Q: A tryptophan sits in a loop at this binding site. What protein does it belong to?

A: The target is a Sinorhizobium phage protein of the HK97 gp10 family, paired here with a 77-residue minibinder. All the structures and binding changes are computed predictions, not measurements.

Q: The target's sequence is: MLKIKVNADEIVAALERDTKYLAEKEMRGVVAEAANIIRDDAVQNAVEVGYSAKGPHRMPSGRIYDRKGQIPQGIYAFVEANKGSIVSAKIAFDAAKAGGAWYALIVEFGSRFMPPVPFFMRALSEKQADALKAAQKRLSEAVGRMLK

The starting binder's is: SVKLYFENGNYIGGIGIEIDPEFMRRYEKLLERFDDDYEEELKRLKEEYGDEVNDVEVFNDKIDDYEEPFEELLASV

Predicted starting complex, target first:
């Protein structure tokens, strides 16, 4: 299994000034591709969740709730600002982008009375290998370009 | 907003979920209160209306009652 360590002092020193800049740029693309593979699957899983009550579900309060389809809109990926030679991407959930679907955490982790539907963690389990393979392939191609 | 992360620390290709521990502690405490209130409300409704009470509908209604406390938690981040 490939783990790529970019912060090793000897590796950083061996990257010349110009190649260090190019390596950092290429590494941002690598982590972005890996993150998007997982993010896209999390979006698809969230669409499948179907948590909102369908049809005329009227509680004694008189409220009708349809929450279907909002959670996927809050799932996004981004590449963080580099911290030295460390390059990272995050996949995150923003309730505001999801139309206020703050309950997404309850759906993901469950509660005492509701089993979890882990749309986010499932994406990691399903796509981690594919994301790492894509990252490794893209890194190998980038290294090949820099050596020429 | 609430964020769940995959982060490649010192290792490119290291992928995991990181959640702010203090946020999660506060979230878990708020969730426990929600669960207690939901359980109490569901018991009350079943005593009054019997087994026809839809537990998913009660859960969804109670979620909306907790919108303000959860929004306050989110704003603290």
């Amino acid at each position: 299994m490939l783990k790529i360590k970019v912060n090793a002092d000897e590796i950083v020193a061996a990257l010349e000034r110009d190649t260090k800049y190019l390596a950092e740029k290429e590494m941002r693309g690598v982590v972005a591709e890996a993150a998007n593979i997982i993010r896209d699957d999390a979006v698809q899983n969230a669409v499948e969740v179907g948590y909102s009550a369908k049809g005329p579900h009227r509680m004694p309060s008189g409220r009708i709730y349809d929450r279907k389809g909002q959670i996927p809109q809050g799932i996004y990926a981004f590449v963080e600002a580099n911290k030295g030679s460390i390059v990272s991407a995050k996949i995150a959930f923003d309730a505001a982008k999801a139309g206020g679907a703050w309950y997404a955490l309850i759906v993901e982790f469950g509660s005492r009375f509701m089993p979890p539907v882990p749309f986010f963690m499932r994406a990691l389990s399903e796509k981690q290998a594919d994301a790492l393979k894509a990252a490794q392939k893209r890194l190998s191609e980038a290294v090949g370009r820099m050596l020429k | 907003s609430v964020k769940l992360y995959f982060e490649n620390g010192n290792y490119i290709g290291g992928i995991g979920i990181e959640i702010d521990p203090e946020f999660m502690r506060r979230y878990e405490k708020l969730l426990e209160r929600f669960d207690d209130d939901y359980e109490e409300e569901l018991k009350r409704l079943k005593e009054e209306y019997g087994d026809e009470v839809n537990d998913v509908e009660v859960f969804n209604d109670k979620i909306d009652d907790y919108e303000e406390p959860f929004e306050e938690l989110l704003a603290s981040v």

Suppose the first round changes the binder's tyrosine 38 to aspartate. Would it become a poorer binder?

A: Yes, it is predicted to be far poorer, so the starting design remains the current lead. Tyr38, in the binder's first helix, rests against the target's Phe113. With aspartate, no reliable bound arrangement emerges, perhaps because a small charged group cannot replace that contact between rings.

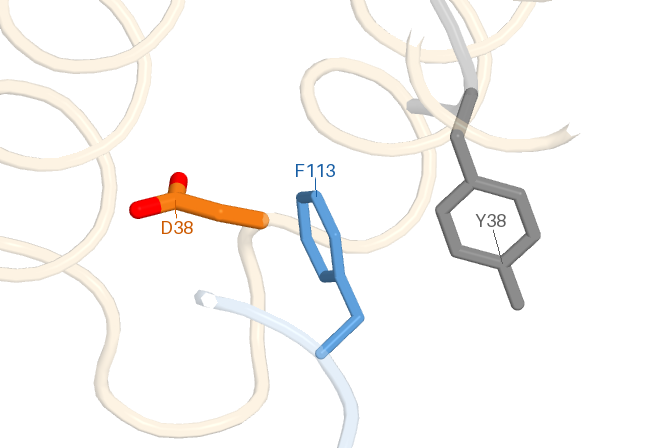
Tyrosine 38 to aspartate is overlaid beside target Phe113, with the old side chain gray, the new one orange and the target residue blue. The close-ups each come from a single predicted structure, whose polar contacts are dashed; some don't hold up in repeat predictions, and the text doesn't count them.

Q: How does aspartate 61 to phenylalanine change affinity?

A: It probably lowers it sharply, and the mutation is dropped. Asp61, in the second helix, only grazes the target's Met59 and Arg63, yet the variant cannot be placed with confidence. Those light contacts don't explain so large a loss.

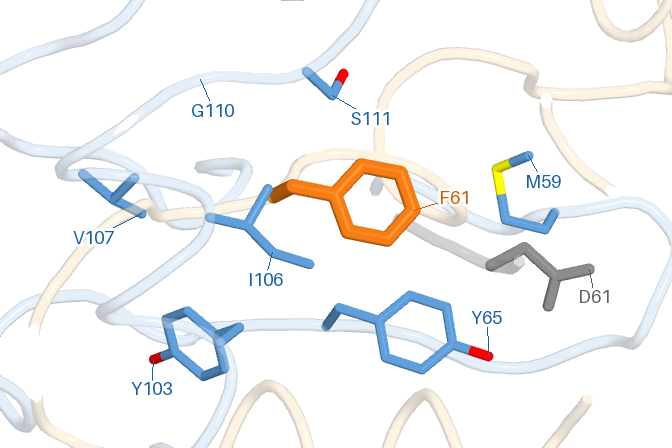
Aspartate 61 to phenylalanine is overlaid near target Met59, Tyr65, Tyr103 and Ile106.

Q: Does phenylalanine 6 to serine lose or gain affinity relative to the current lead?

A: It gains predicted affinity and is carried forward. Phe6, in a binder loop, touches the target's Phe120, whereas serine has no lasting partner. The binder shifts, bringing its Val2 against target Leu132 and its Leu4 against Leu132 and Gln136, while its Phe59 leaves target Met114. Removing the ring may let the first strand settle against that target helix.

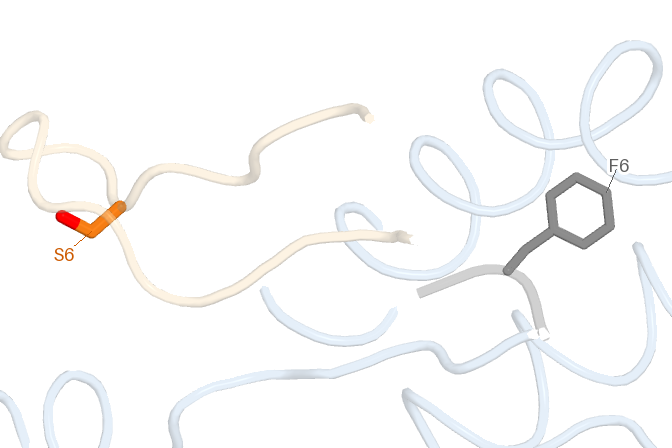
Phenylalanine 6 to serine is shown with the two binders superimposed.

Q: Suppose aspartate 35 to arginine were present. Would binding be poorer?

A: Yes, far poorer in the prediction, so aspartate stays. From the first helix, Asp35 hydrogen-bonds to the backbone of the target's Arg112 and lies against that residue and Phe113. The variant finds no convincing fit. A long positive side chain presumably forfeits the hydrogen bond and repels the target's arginine.

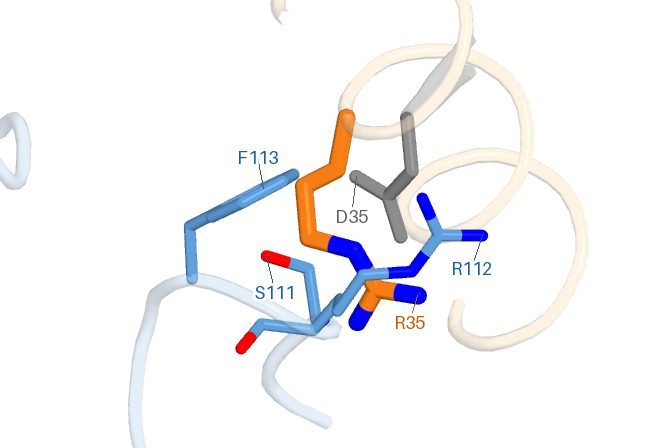
Aspartate 35 to arginine is overlaid beside target Ser111, Arg112 and Phe113.

Q: What does tyrosine 27 to valine do to affinity?

A: It probably raises it, and this variant becomes the current lead. Tyr27, in the first helix, contacts the target's Leu105 and Phe109 and hydrogen-bonds to the Leu105 backbone. Valine keeps only Phe109, but the binder resettles: its Leu4, Ile15 and Ile19 reach target Leu139, Ala135 and Met121, respectively, as some other strand contacts lapse. The smaller side chain may allow a fit worth more than the hydrogen bond.

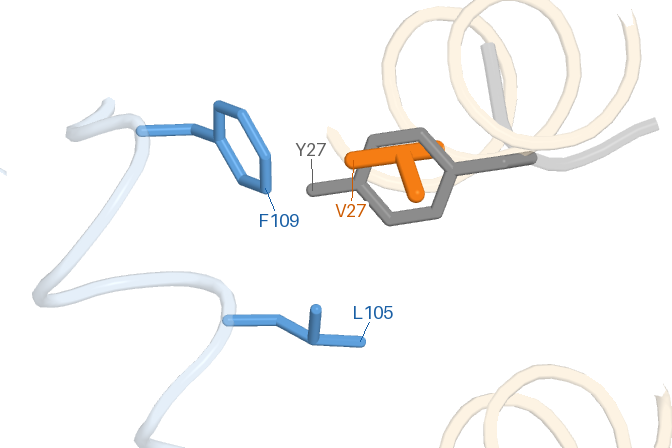
Tyrosine 27 to valine is overlaid beside target Leu105 and Phe109.

Q: Is affinity lost or gained with phenylalanine 59 to tryptophan?

A: A large loss is predicted, so phenylalanine stays. In the second helix, Phe59 meets the target's Met59 and Tyr65, while tryptophan meets Ile106 and Met114 instead. The binder moves, its Val56 and Asn60 lose contacts, and its Asp64 loses a salt bridge to target Arg67. The larger ring seems to displace this stretch of helix.

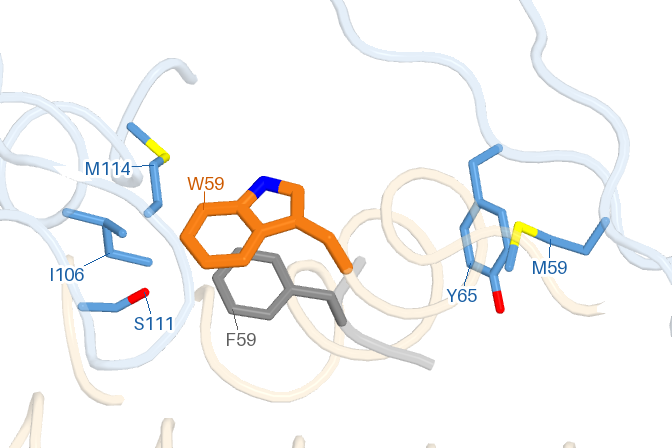
Phenylalanine 59 to tryptophan is shown among target Met59, Tyr65, Ile106 and Met114.

Q: Suppose the next round changes valine 56 to phenylalanine. Would that make a poorer binder?

A: Yes, it is expected to, and valine is kept. Val56, also in the second helix, nestles against the target's Met59, Arg63 and Tyr65, and phenylalanine trades these for Ala53. Binder Asn60 gains a hydrogen bond to target Tyr51, and Asp64 a salt bridge to target Arg63, but these apparently don't compensate for a ring too bulky for valine's place.

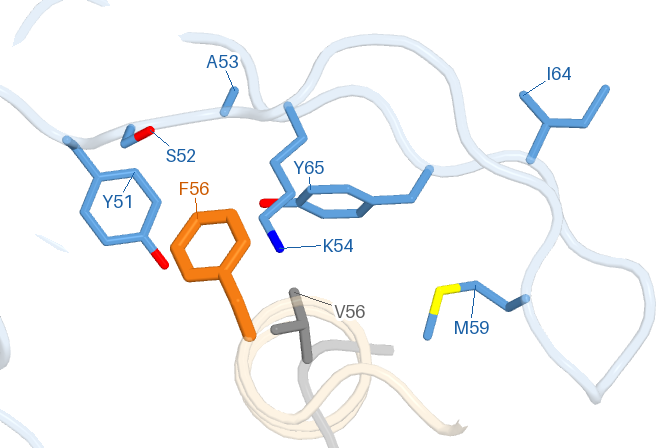
Valine 56 to phenylalanine is shown near target Tyr51, Ala53, Met59 and Tyr65.

Q: How does aspartate 64 to glutamate affect affinity?

A: It probably lowers it, so the current lead stands. The binder's Asp64 pairs with the target's Arg67, whereas glutamate lies against Trp102, the target's loop tryptophan. Binder Asn60 also loses target Tyr65. With the charge unchanged, the salt bridge appears to depend on side-chain length.

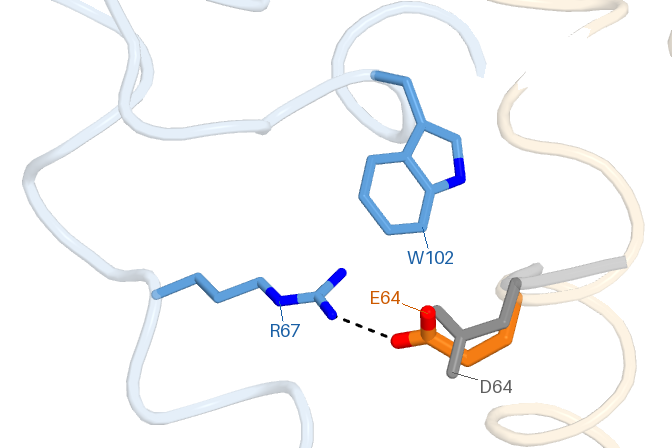
Aspartate 64 to glutamate is shown with target Arg67 and Trp102.

Q: Does isoleucine 63 to threonine lose or gain affinity?

A: It is predicted to lose a great deal and is set aside. From the second helix, Ile63 sits among the target's Tyr65, Arg67, Trp102, Tyr103 and Ile106. No dependable complex emerges with threonine, which is likely too small and polar for these mostly hydrophobic surroundings.

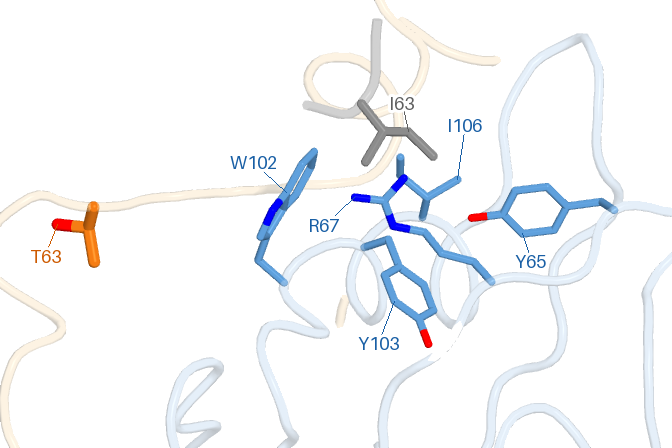
Isoleucine 63 to threonine is overlaid among target Tyr65, Arg67, Trp102, Tyr103 and Ile106.

Q: Suppose the binder carried glutamate 71 to arginine. Would it bind more poorly?

A: No, it is predicted to bind better, and it becomes the current lead. Glu71, in the second helix, leans on the target's Trp102, while arginine only brushes that residue, Ala95, Ala96 and Gly100. Binder Leu31 and Val56 also lose contacts, so the contacts don't account for the gain.

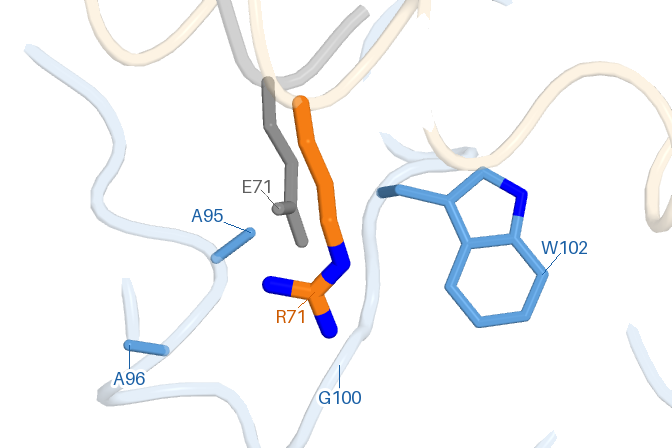
Glutamate 71 to arginine is shown near target Ala95, Ala96, Gly100 and Trp102.

Q: How does isoleucine 17 to proline change affinity?

A: It probably lowers it greatly, so isoleucine stays. Ile17, in the second strand, contacts the target's Gln128 and Leu132. The binder shifts, and proline takes over target Met121 and Leu124 from binder Ile19, while Ile15 loses target Ala135. Proline lacks a backbone NH and may distort the strand, a cost that new contacts in the second helix seem unable to offset.

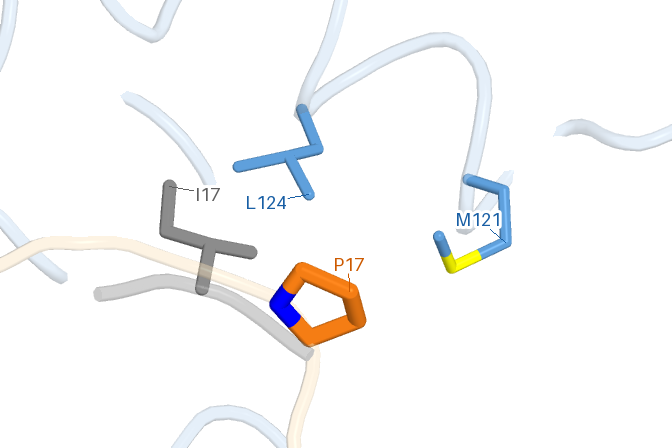
Isoleucine 17 to proline is overlaid beside target Met121 and Leu124.

Q: Does isoleucine 12 to valine lose or gain affinity against the current lead?

A: Neither, as predicted binding is about the same, and the mutation is not carried forward. Ile12, in the second strand, only skims the target's Val143, and valine has no consistent partner. There seems little here for a shorter side chain to lose.

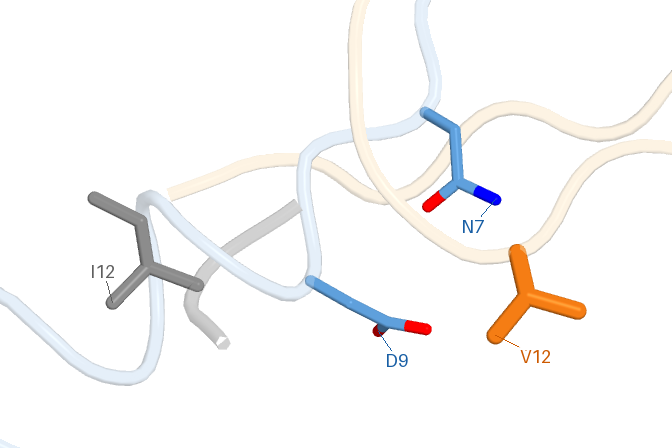
Isoleucine 12 to valine is overlaid near target Asn7 and Asp9.

Q: Suppose isoleucine 17 to aspartate were present. Would the binder be poorer?

A: Yes, its modelled binding is weaker, and the current lead holds. Aspartate touches the target's Met121 instead of Gln128 and Leu132, and as the binder shifts, its Ile15, Ile19 and Phe59 lose contacts. Taken with proline, this suggests that the position needs a hydrophobic residue suited to a strand.

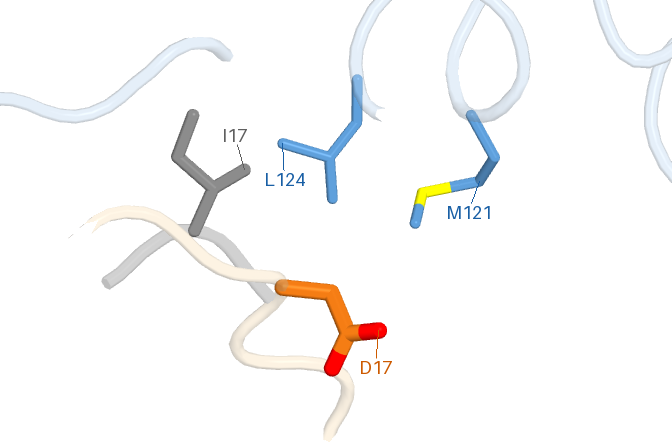
Isoleucine 17 to aspartate is overlaid beside target Met121 and Leu124.

Q: How does affinity respond to valine 27 to isoleucine?

A: It probably falls, so valine stays. Both residues touch the target's Leu105 and Phe109, so the contacts offer no explanation. Since tyrosine also trails valine, space here may be limited.

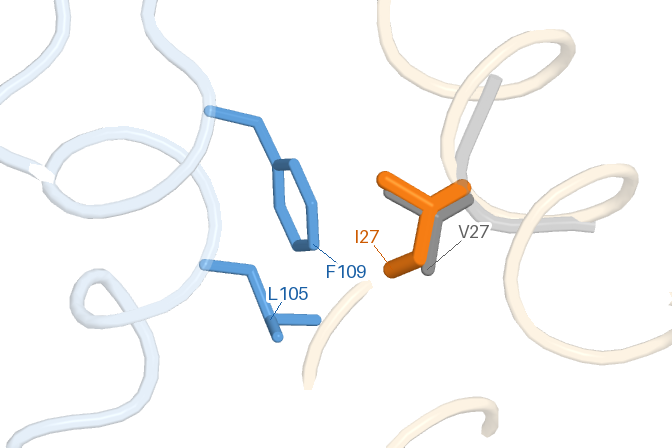
Valine 27 to isoleucine is shown with target Leu105 and Phe109.

Q: Is affinity lost or gained with isoleucine 15 to glutamate?

A: A loss is predicted, and the mutation is dropped. Ile15, in the second strand, lies along a target helix at Leu132, Ala135, Gln136 and Leu139. Glutamate holds none of these steadily, and the binder shifts. A charge is likely unwelcome on this largely nonpolar face.

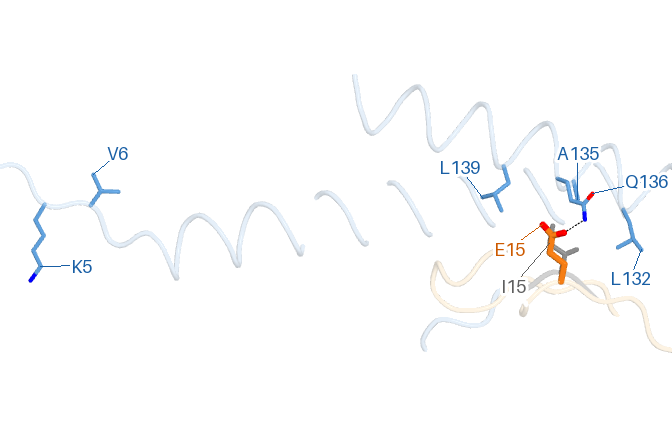
Isoleucine 15 to glutamate is shown near target Val6, Leu132, Ala135, Gln136 and Leu139.

Q: Suppose a round changes isoleucine 63 to leucine. Would binding suffer?

A: No, it is predicted to improve, and leucine is kept. In the design it replaces, Ile63 touches the target's Arg67 and makes a backbone hydrogen bond to Trp102. Leucine instead fits against target Trp102 and Ile106, and binder Arg71 settles onto Trp102 too. Unlike threonine, leucine preserves the hydrophobic bulk, and its branch, farther from the backbone, may suit this space better.

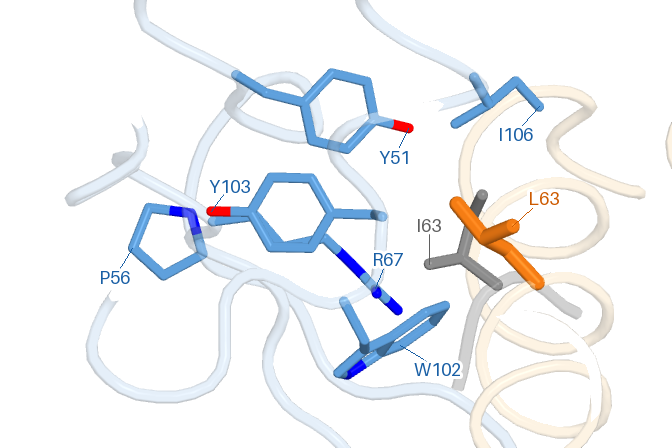
Isoleucine 63 to leucine is shown among target Arg67, Trp102, Tyr103 and Ile106.

Q: Which design is best overall?

A: The one combining phenylalanine 6 to serine, tyrosine 27 to valine, glutamate 71 to arginine and isoleucine 63 to leucine. It is predicted to bind far better than the start, with a confidently modelled interface.

Its sequence is: SVKLYSENGNYIGGIGIEIDPEFMRRVEKLLERFDDDYEEELKRLKEEYGDEVNDVEVFNDKLDDYEEPFRELLASV

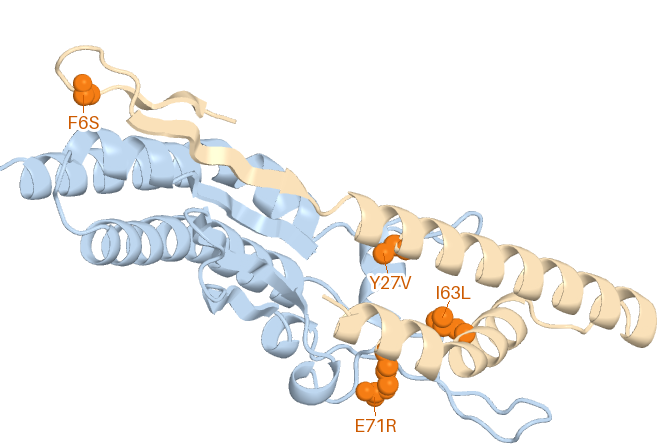
The whole complex is shown with the target pale blue, the binder pale orange and the side chains that differ from the start as orange spheres.

Q: What does this target want from a binder?

A: The predictions favor three contact regions. The binder's second strand pairs backbone to backbone with the target's Lys3, Lys5 and Asn7, while its hydrophobic Ile15, Ile17 and Ile19 cover the target's helical surface from Met121 to Ala135.

In the first helix, they favor a compact Val27 against target Leu105 and Phe109, acidic Asp35, Asp36 and Glu39 around target Arg112, and aromatic Tyr38 on target Phe113.

In the second helix, they favor hydrophobic Leu63, Phe70 and Leu74, along with Arg71, around target Trp102, and the short Asp64 paired with target Arg67.

They disfavor extra bulk at binder positions 6, 27, 56, 59 and 61, negative charge at 15, 17 or 38, proline at 17, arginine at 35, a small polar residue at 63 and a longer acid at 64.